User: The target is a 2Fe-2S ferredoxin-type domain-containing protein from Bdellovibrionota.

Target sequence: MPSVSISLNPDKPEEIQELEVELNQTIFDECEQKGIKLPHGCLAGSCGSCRIEVIEGSELLKPPSLIEQNTIDALKEEMIERYGEEFITGKEIRLSCRTRLINDGNVSFRPIK

Starting binder: DNEFRRYFEELVREAEESGSIPDRLIMEMEAYIDSLDENELRRYRGDLIELRDFLRRFFRRYGGSRFLRRFIRFLEELLRIL

Computed backbone of the complex, before any changes:
């Protein structure tokens, strides 16, 4: 049964929201439909306001499409400039408005500021 | 090719018959386009332009839901990088 685990409050990492999701729907749409608010902006995959860090389960996700990967690359460049390369080392960054589960299982993630 | 045009033709049919496009159909087509790789997207570039232009004209005439506005913006951003 596909599901997500969400860490919304960085000050309380133990507070996890879990919800079942439909395959091939965006994480953003599934969360919004079920009353969980995620940071967002354009929802088109170009502005980066819906960025998240995937903590576990990345293999269950559809690989980034062209528009998502283009935006992820730009976001990483901005983060490196602002916070240094070590800030993004080992992190998997996706856009919740473009990210879809395509396999049964659990993906855990958190929004990034 | 045939699947892209099938979605597009259904969108056109709904728009012309009722003056609205169901959000379900918008989201289905968005998911389909999200499934295409770069080679497919570049091959469909002309079709994507046609779809964007149709939806822009439709939106100007009839308006639409936030999902339609989002889909038009998605097509605009996608075409900017193709």
């Amino acid at each position: 049964m596909p599901s997500v685990s969400i860490s919304l409050n960085p000050d309380k990492p133990e507070e996890i929201q879990e919800l079942e999701v439909e395959l091939n729907q965006t994480i953003f749409d599934e969360c919004e439909q079920k009353g969980i608010k995620l940071p967002h902006g354009c929802l088109a995959g170009s502005c980066g306001s819906c960025r998240i860090e995937v903590i576990e389960g990345s293999e269950l996700l559809k690989p980034p499409s062209l528009i998502e990967q283009n935006t992820i690359d730009a976001l990483k460049e901005e983060m490196i400039e602002r916070y240094g390369e070590e800030f993004i080392t080992g992190k998997e960054i996706r856009l919740s408005c473009r990210t879809r589960l395509i396999n049964d299982g659990n993906v855990s993630f958190r929004p990034i500021k | 090719d045939n699947e892209f045009r099938r979605y597009f033709e259904e969108l056109v049919r709904e728009a012309e018959e009722s003056g609205s496009i169901p959000d379900r159909l918008i989201m289905e087509m968005e998911a389909y386009i999200d499934s295409l790789d770069e080679n497919e997207l570049r091959r469909y570039r002309g079709d994507l332009i046609e779809l964007r232009d149709f939806l822009r004209r439709f939106f100007r005439r009839y308006g639409g839901s936030r999902f339609l506005r989002r889909f038009i913006r998605f097509l605009e951003e996608l075409l900017r990088i193709l």

Reply: All structures and binding effects here are inferred by computation, not observed.

User: Are F74V and I81L predicted to make the binder less effective?

Reply: No, more effective, and this becomes the working design. In the binder's fourth helix, V74 keeps phenylalanine's contact with target A44 but gives up target I67 and R98. L81 touches target L66, I67 and N70 as isoleucine does, and binder L78 now reaches target L66. The helix may sit better against this hydrophobic patch, though neither edit can be credited alone.

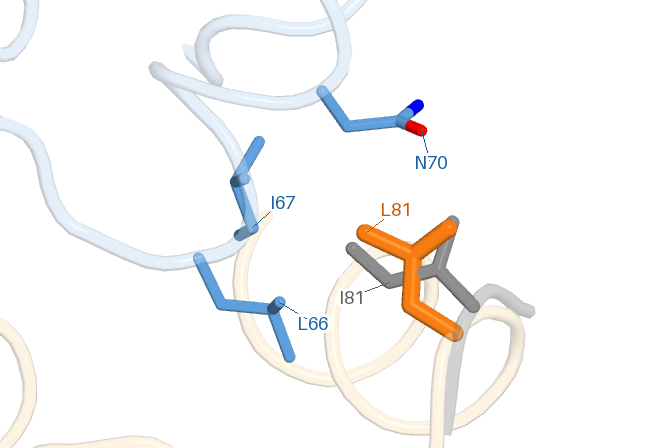
I81L beside target L66, I67 and N70, with the old side chain gray, the new one orange and target residues blue. In every panel, a dashed line is a polar contact in that particular model; the text follows the consensus of the predictions, so the two can differ.

User: True or false: E30L with D34Y would boost predicted affinity.

Reply: False; it falls sharply, and no reliable binding arrangement emerges. In the second helix, E30 forms a salt bridge with target R98, and D34 with target R98 and R100. Uncharged replacements cannot supply that pairing.

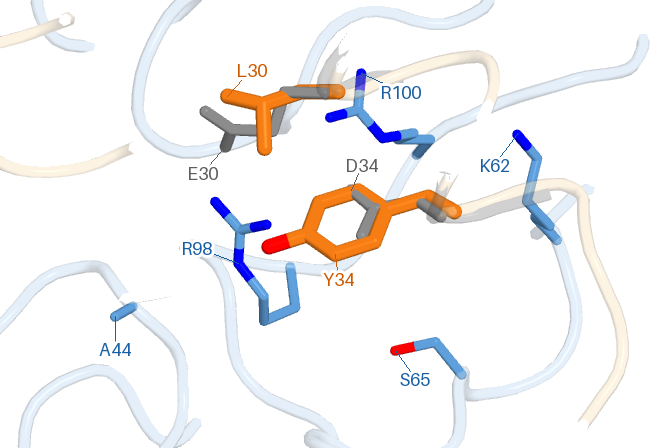
E30L and D34Y laid onto the earlier design's pose, near target R98 and R100.

User: Quick sanity check on L81F: predicted gain, loss, or wash?

Reply: A large loss. Phenylalanine touches the same target residues as leucine, but binder L78 and L82 lose hold of target L66. The bulky ring probably displaces its neighbors.

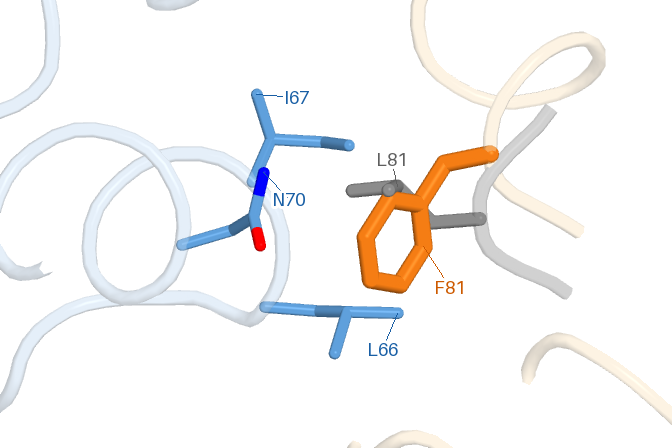
L81F beside target L66, I67 and N70.

User: Rate E30W with A31E as positive, negative, or null for predicted affinity.

Reply: Strongly negative, most likely, with the binder's placement uncertain. Tryptophan removes the salt bridge to target R98, while glutamate enlarges an alanine that only grazes target N24, K62 and R100. Either could contribute.

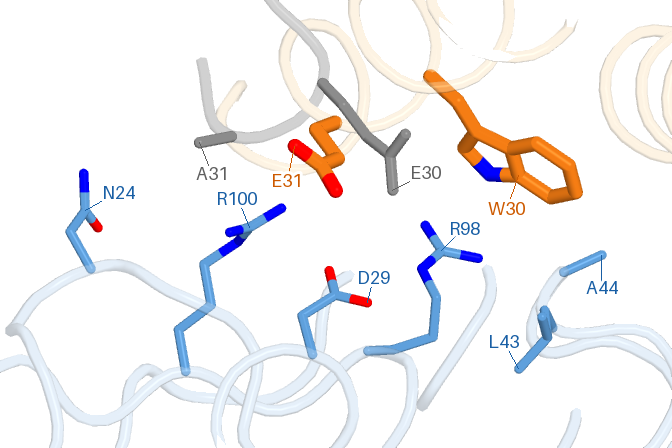
E30W and A31E near target N24, R98 and R100.

User: Are S35Q and L81T expected to weaken binding?

Reply: Yes, greatly, and the modelled complex becomes unreliable. Binder S35 only brushes target K62, so the likelier cause is position 81, where small, polar threonine would cover target L66 and I67 poorly.

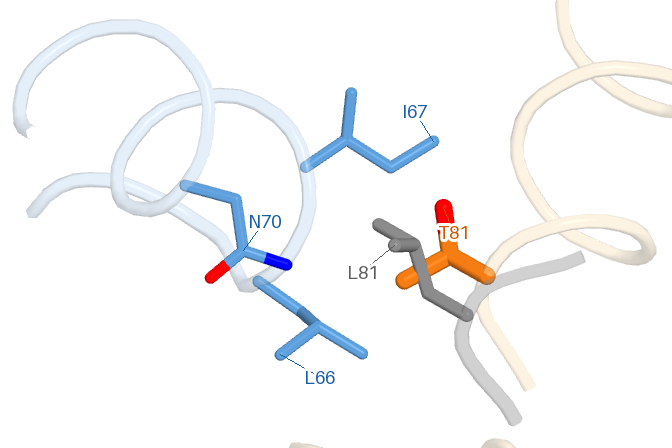
L81T beside target L66, I67 and N70.

User: True or false: Y44I would raise predicted affinity.

Reply: True, and it joins the working design. Neither residue at this third-helix position has a lasting contact with the target, so the contacts leave the gain unexplained.

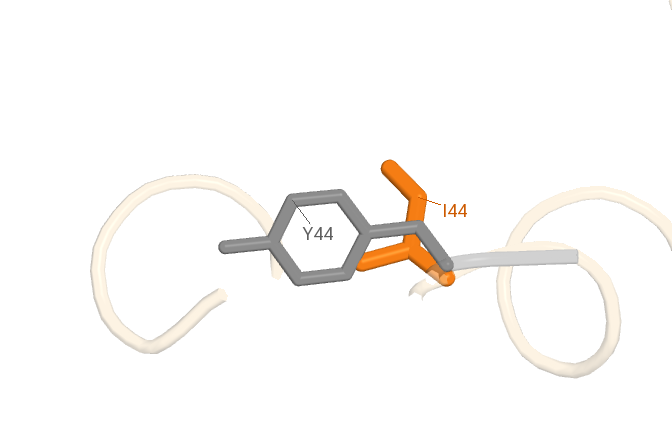
Y44I, with no target residue close enough to draw.

User: Is R69I a predicted gain, loss, or wash?

Reply: A wash, so it is not kept. Neither side chain engages the target. Further along the fourth helix, binder E77 picks up target I67 while binder R73 releases target A44.

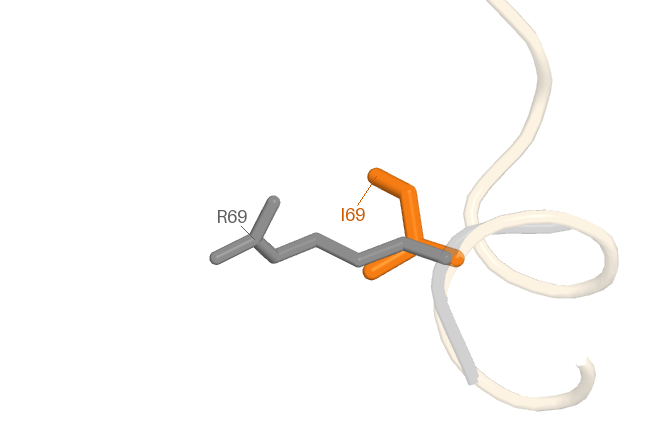
R69I, with no target residue nearby.

User: How does E30R rate for predicted affinity?

Reply: Strongly negative, with no dependable binding position. The salt bridge to target R98 gives way to a positive charge that should repel it. This edit stands alone, and it suggests that losing E30 could also explain the earlier losses involving this position.

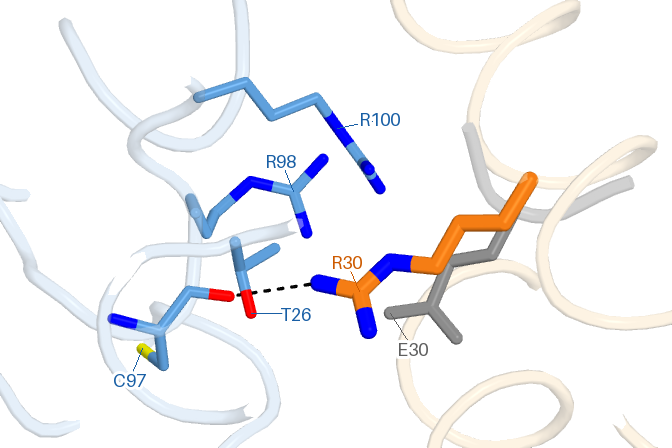
E30R near target R98 and R100.

User: Does D37S make the binder less effective in the predictions?

Reply: No, about equally effective, and the working design stays. This loop position makes no sustained target contact as aspartate or serine.

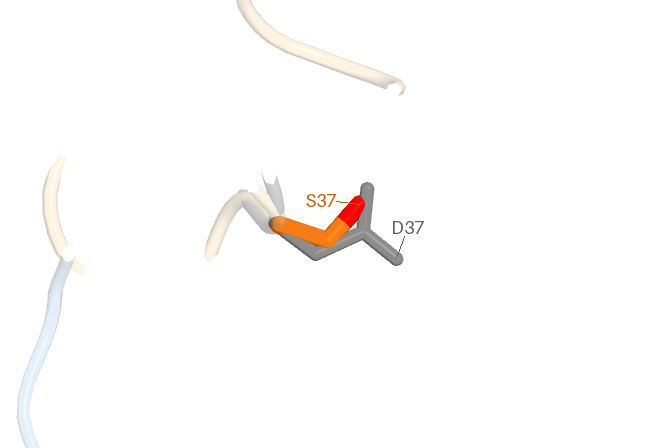
D37S, with no target residue in drawing range.

User: True or false: A31T, V74W, L78D and L81Q together would boost predicted affinity.

Reply: False; it drops steeply, leaving no trustworthy pose. Binder L78 and L81 cover target L66 and I67, a greasy surface ill suited to aspartate and glutamine. Tryptophan may also crowd target A44, and threonine adds bulk at the binder's lightly touching position 31. Their shares cannot be separated.

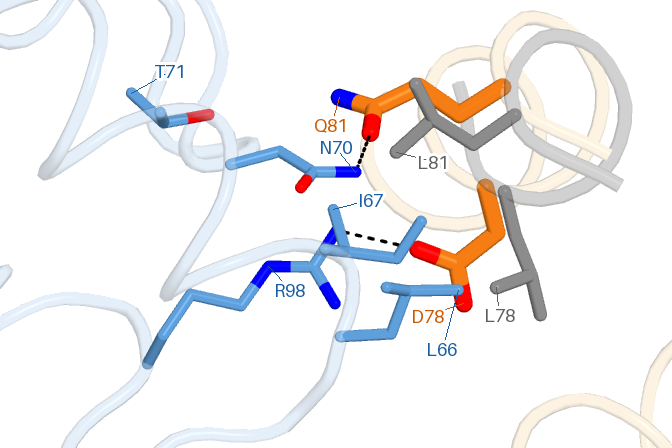
L78D and L81Q near target L66, I67 and N70.

User: Quick check on M27T with S35Y: predicted gain, loss, or wash?

Reply: A wash, and neither is kept. T27 loses methionine's faint contact with target Q25 and D29. Y35 lies against target K62, which serine only skims. Binder D34 adds a backbone hydrogen bond with target K62, and binder E77 meets target I67, without net benefit.

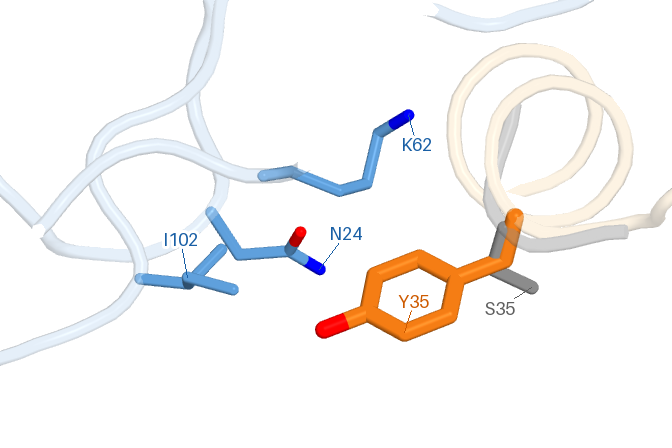
S35Y near target N24, K62 and I102.

User: Rate A31Q for predicted affinity.

Reply: Negative, most likely. Glutamine presses against target N24 and R100, which alanine scarcely reaches. It may crowd the neighboring salt bridges, so added contact need not help.

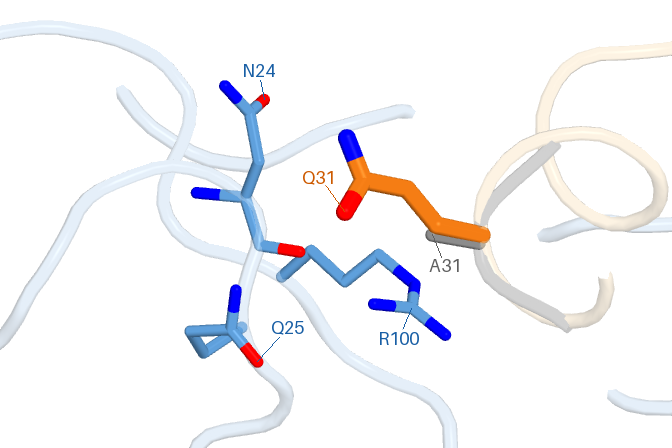
A31Q near target N24, Q25 and R100.

User: Are D1S, M27R, R69I and L78A together expected to weaken binding?

Reply: No, to strengthen it, and all enter the working design. Where methionine hardly touches, R27 hydrogen-bonds to target Q25 and forms a salt bridge with target D29. A78 keeps target I67 but loses target L66, while binder S1 and I69 stay off the interface. The shifts at binder E77 and R73 seen with R69I recur. The new charge pair is a plausible cause, though no variant isolates it.

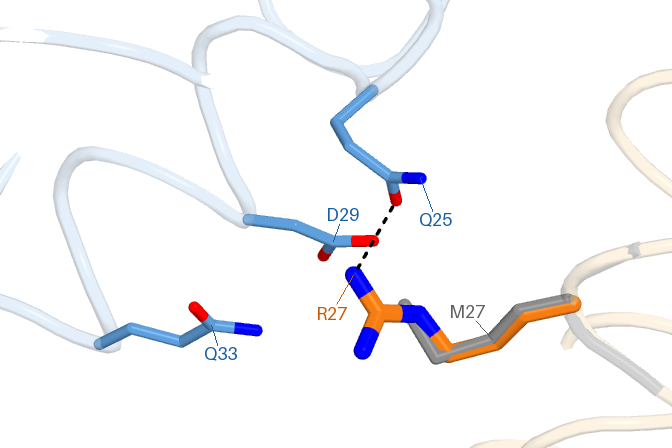
M27R near target Q25, D29 and Q33.

User: True or false: F58L would improve predicted affinity.

Reply: False; it stays level, and the edit is dropped. Neither side chain at this third-helix position holds a contact with the target.

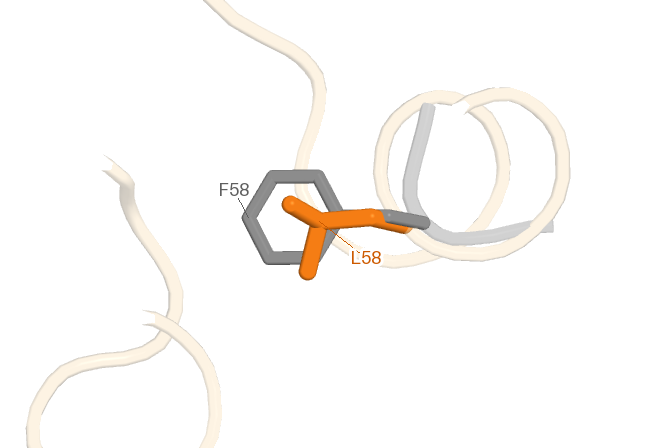
F58L, with no target residue close enough to show.

User: V74L with E77R: predicted gain, loss, or wash?

Reply: A loss. L74 extends beyond target A44 to I67 and R98. R77 keeps target S46 and trades target I67 for hydrogen bonds to target N70 and T71, while binder L82 loses target L66. The larger side chains may shift the helix unfavorably.

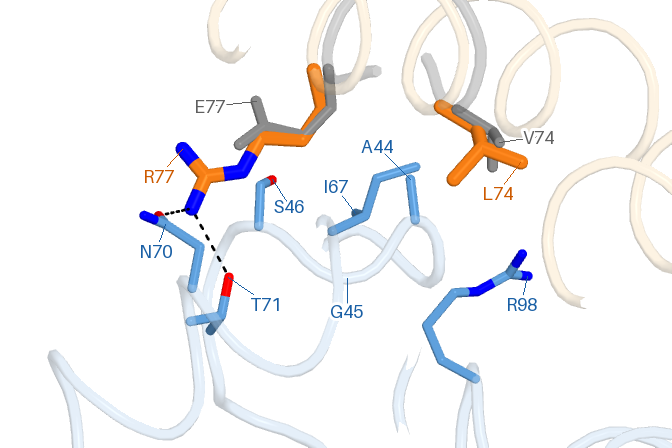
V74L and E77R near target A44, S46, I67, N70, T71 and R98.

User: Rate E38K with F67M for predicted affinity.

Reply: Positive, most likely, and both join the working design. In the third helix, K38 rests against target L66 as glutamate does, while M67 gives up phenylalanine's slight contact with target D29. Binder D34 gains target S65, and binder L82 loses target L66. These small shifts do not clearly explain the improvement.

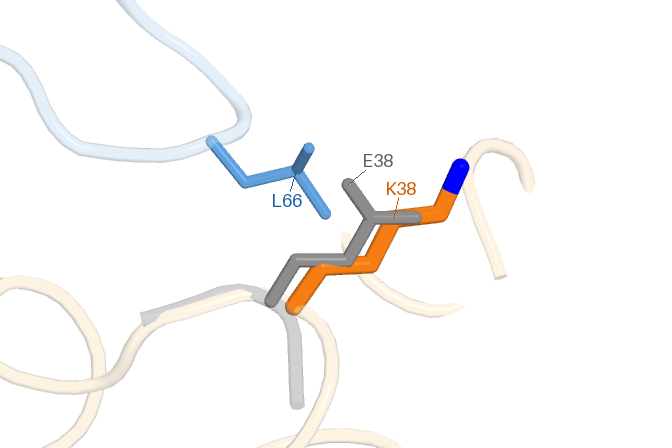
E38K beside target L66.

User: Do Y32A and R73G make the binder less effective in the predictions?

Reply: No, about equally effective, so neither is kept. Binder position 32 has no stable target contact either way. G73 loses arginine's hydrogen bond to the backbone of target C42 and merely grazes target A44, suggesting that bond is dispensable.

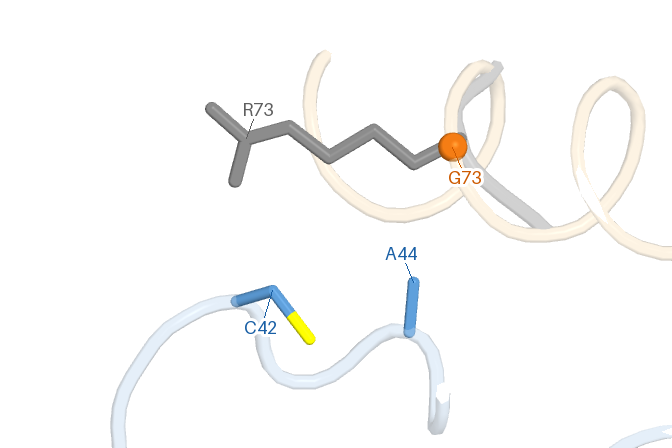
R73G near target C42 and A44.

User: Which design comes out best, and what does this target want?

Reply: The best carries D1S, M27R, E38K, Y44I, F67M, R69I, F74V, L78A and I81L. It is predicted to bind far better than the starting binder, with a confidently modelled interface.

Final binder: SNEFRRYFEELVREAEESGSIPDRLIREMEAYIDSLDKNELRRIRGDLIELRDFLRRFFRRYGGSRMLIRFIRVLEEALRLL

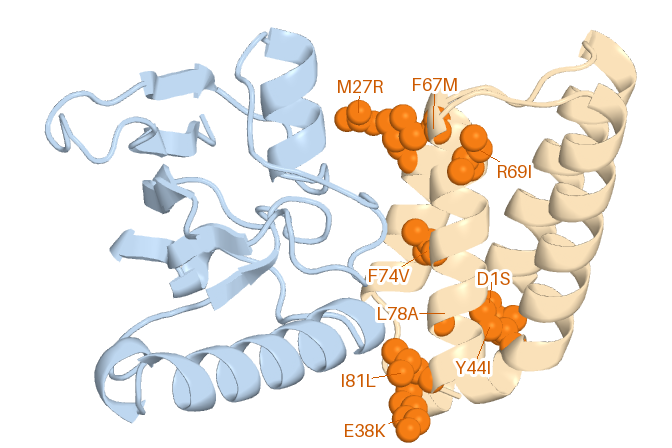
The final complex, with the target pale blue, the binder pale orange and side chains that differ from the start as orange spheres.

The predictions favor acidic residues at binder positions 30 and 34, facing target R98 and R100, with the clearest evidence for E30. Binder R70 pairs with target D29 in both the starting and final designs, though no variant tests it. Arginine at binder position 27 may help, but its contacts are not evident in the final complex.

They also favor modestly sized nonpolar side chains along the fourth helix: binder V74 on target A44, A78 on target I67, and L81 on target L66, I67 and N70. Around these, binder K38 and L41 cover target L66, and binder E77 rests on target S46 and I67.

The changes to avoid, by these predictions, are replacing the acid at binder position 30, enlarging A31, and putting phenylalanine at 81. Variants with polar residues at 78 or 81, or with larger residues replacing V74 and E77, also fare worse, though always with several edits at once.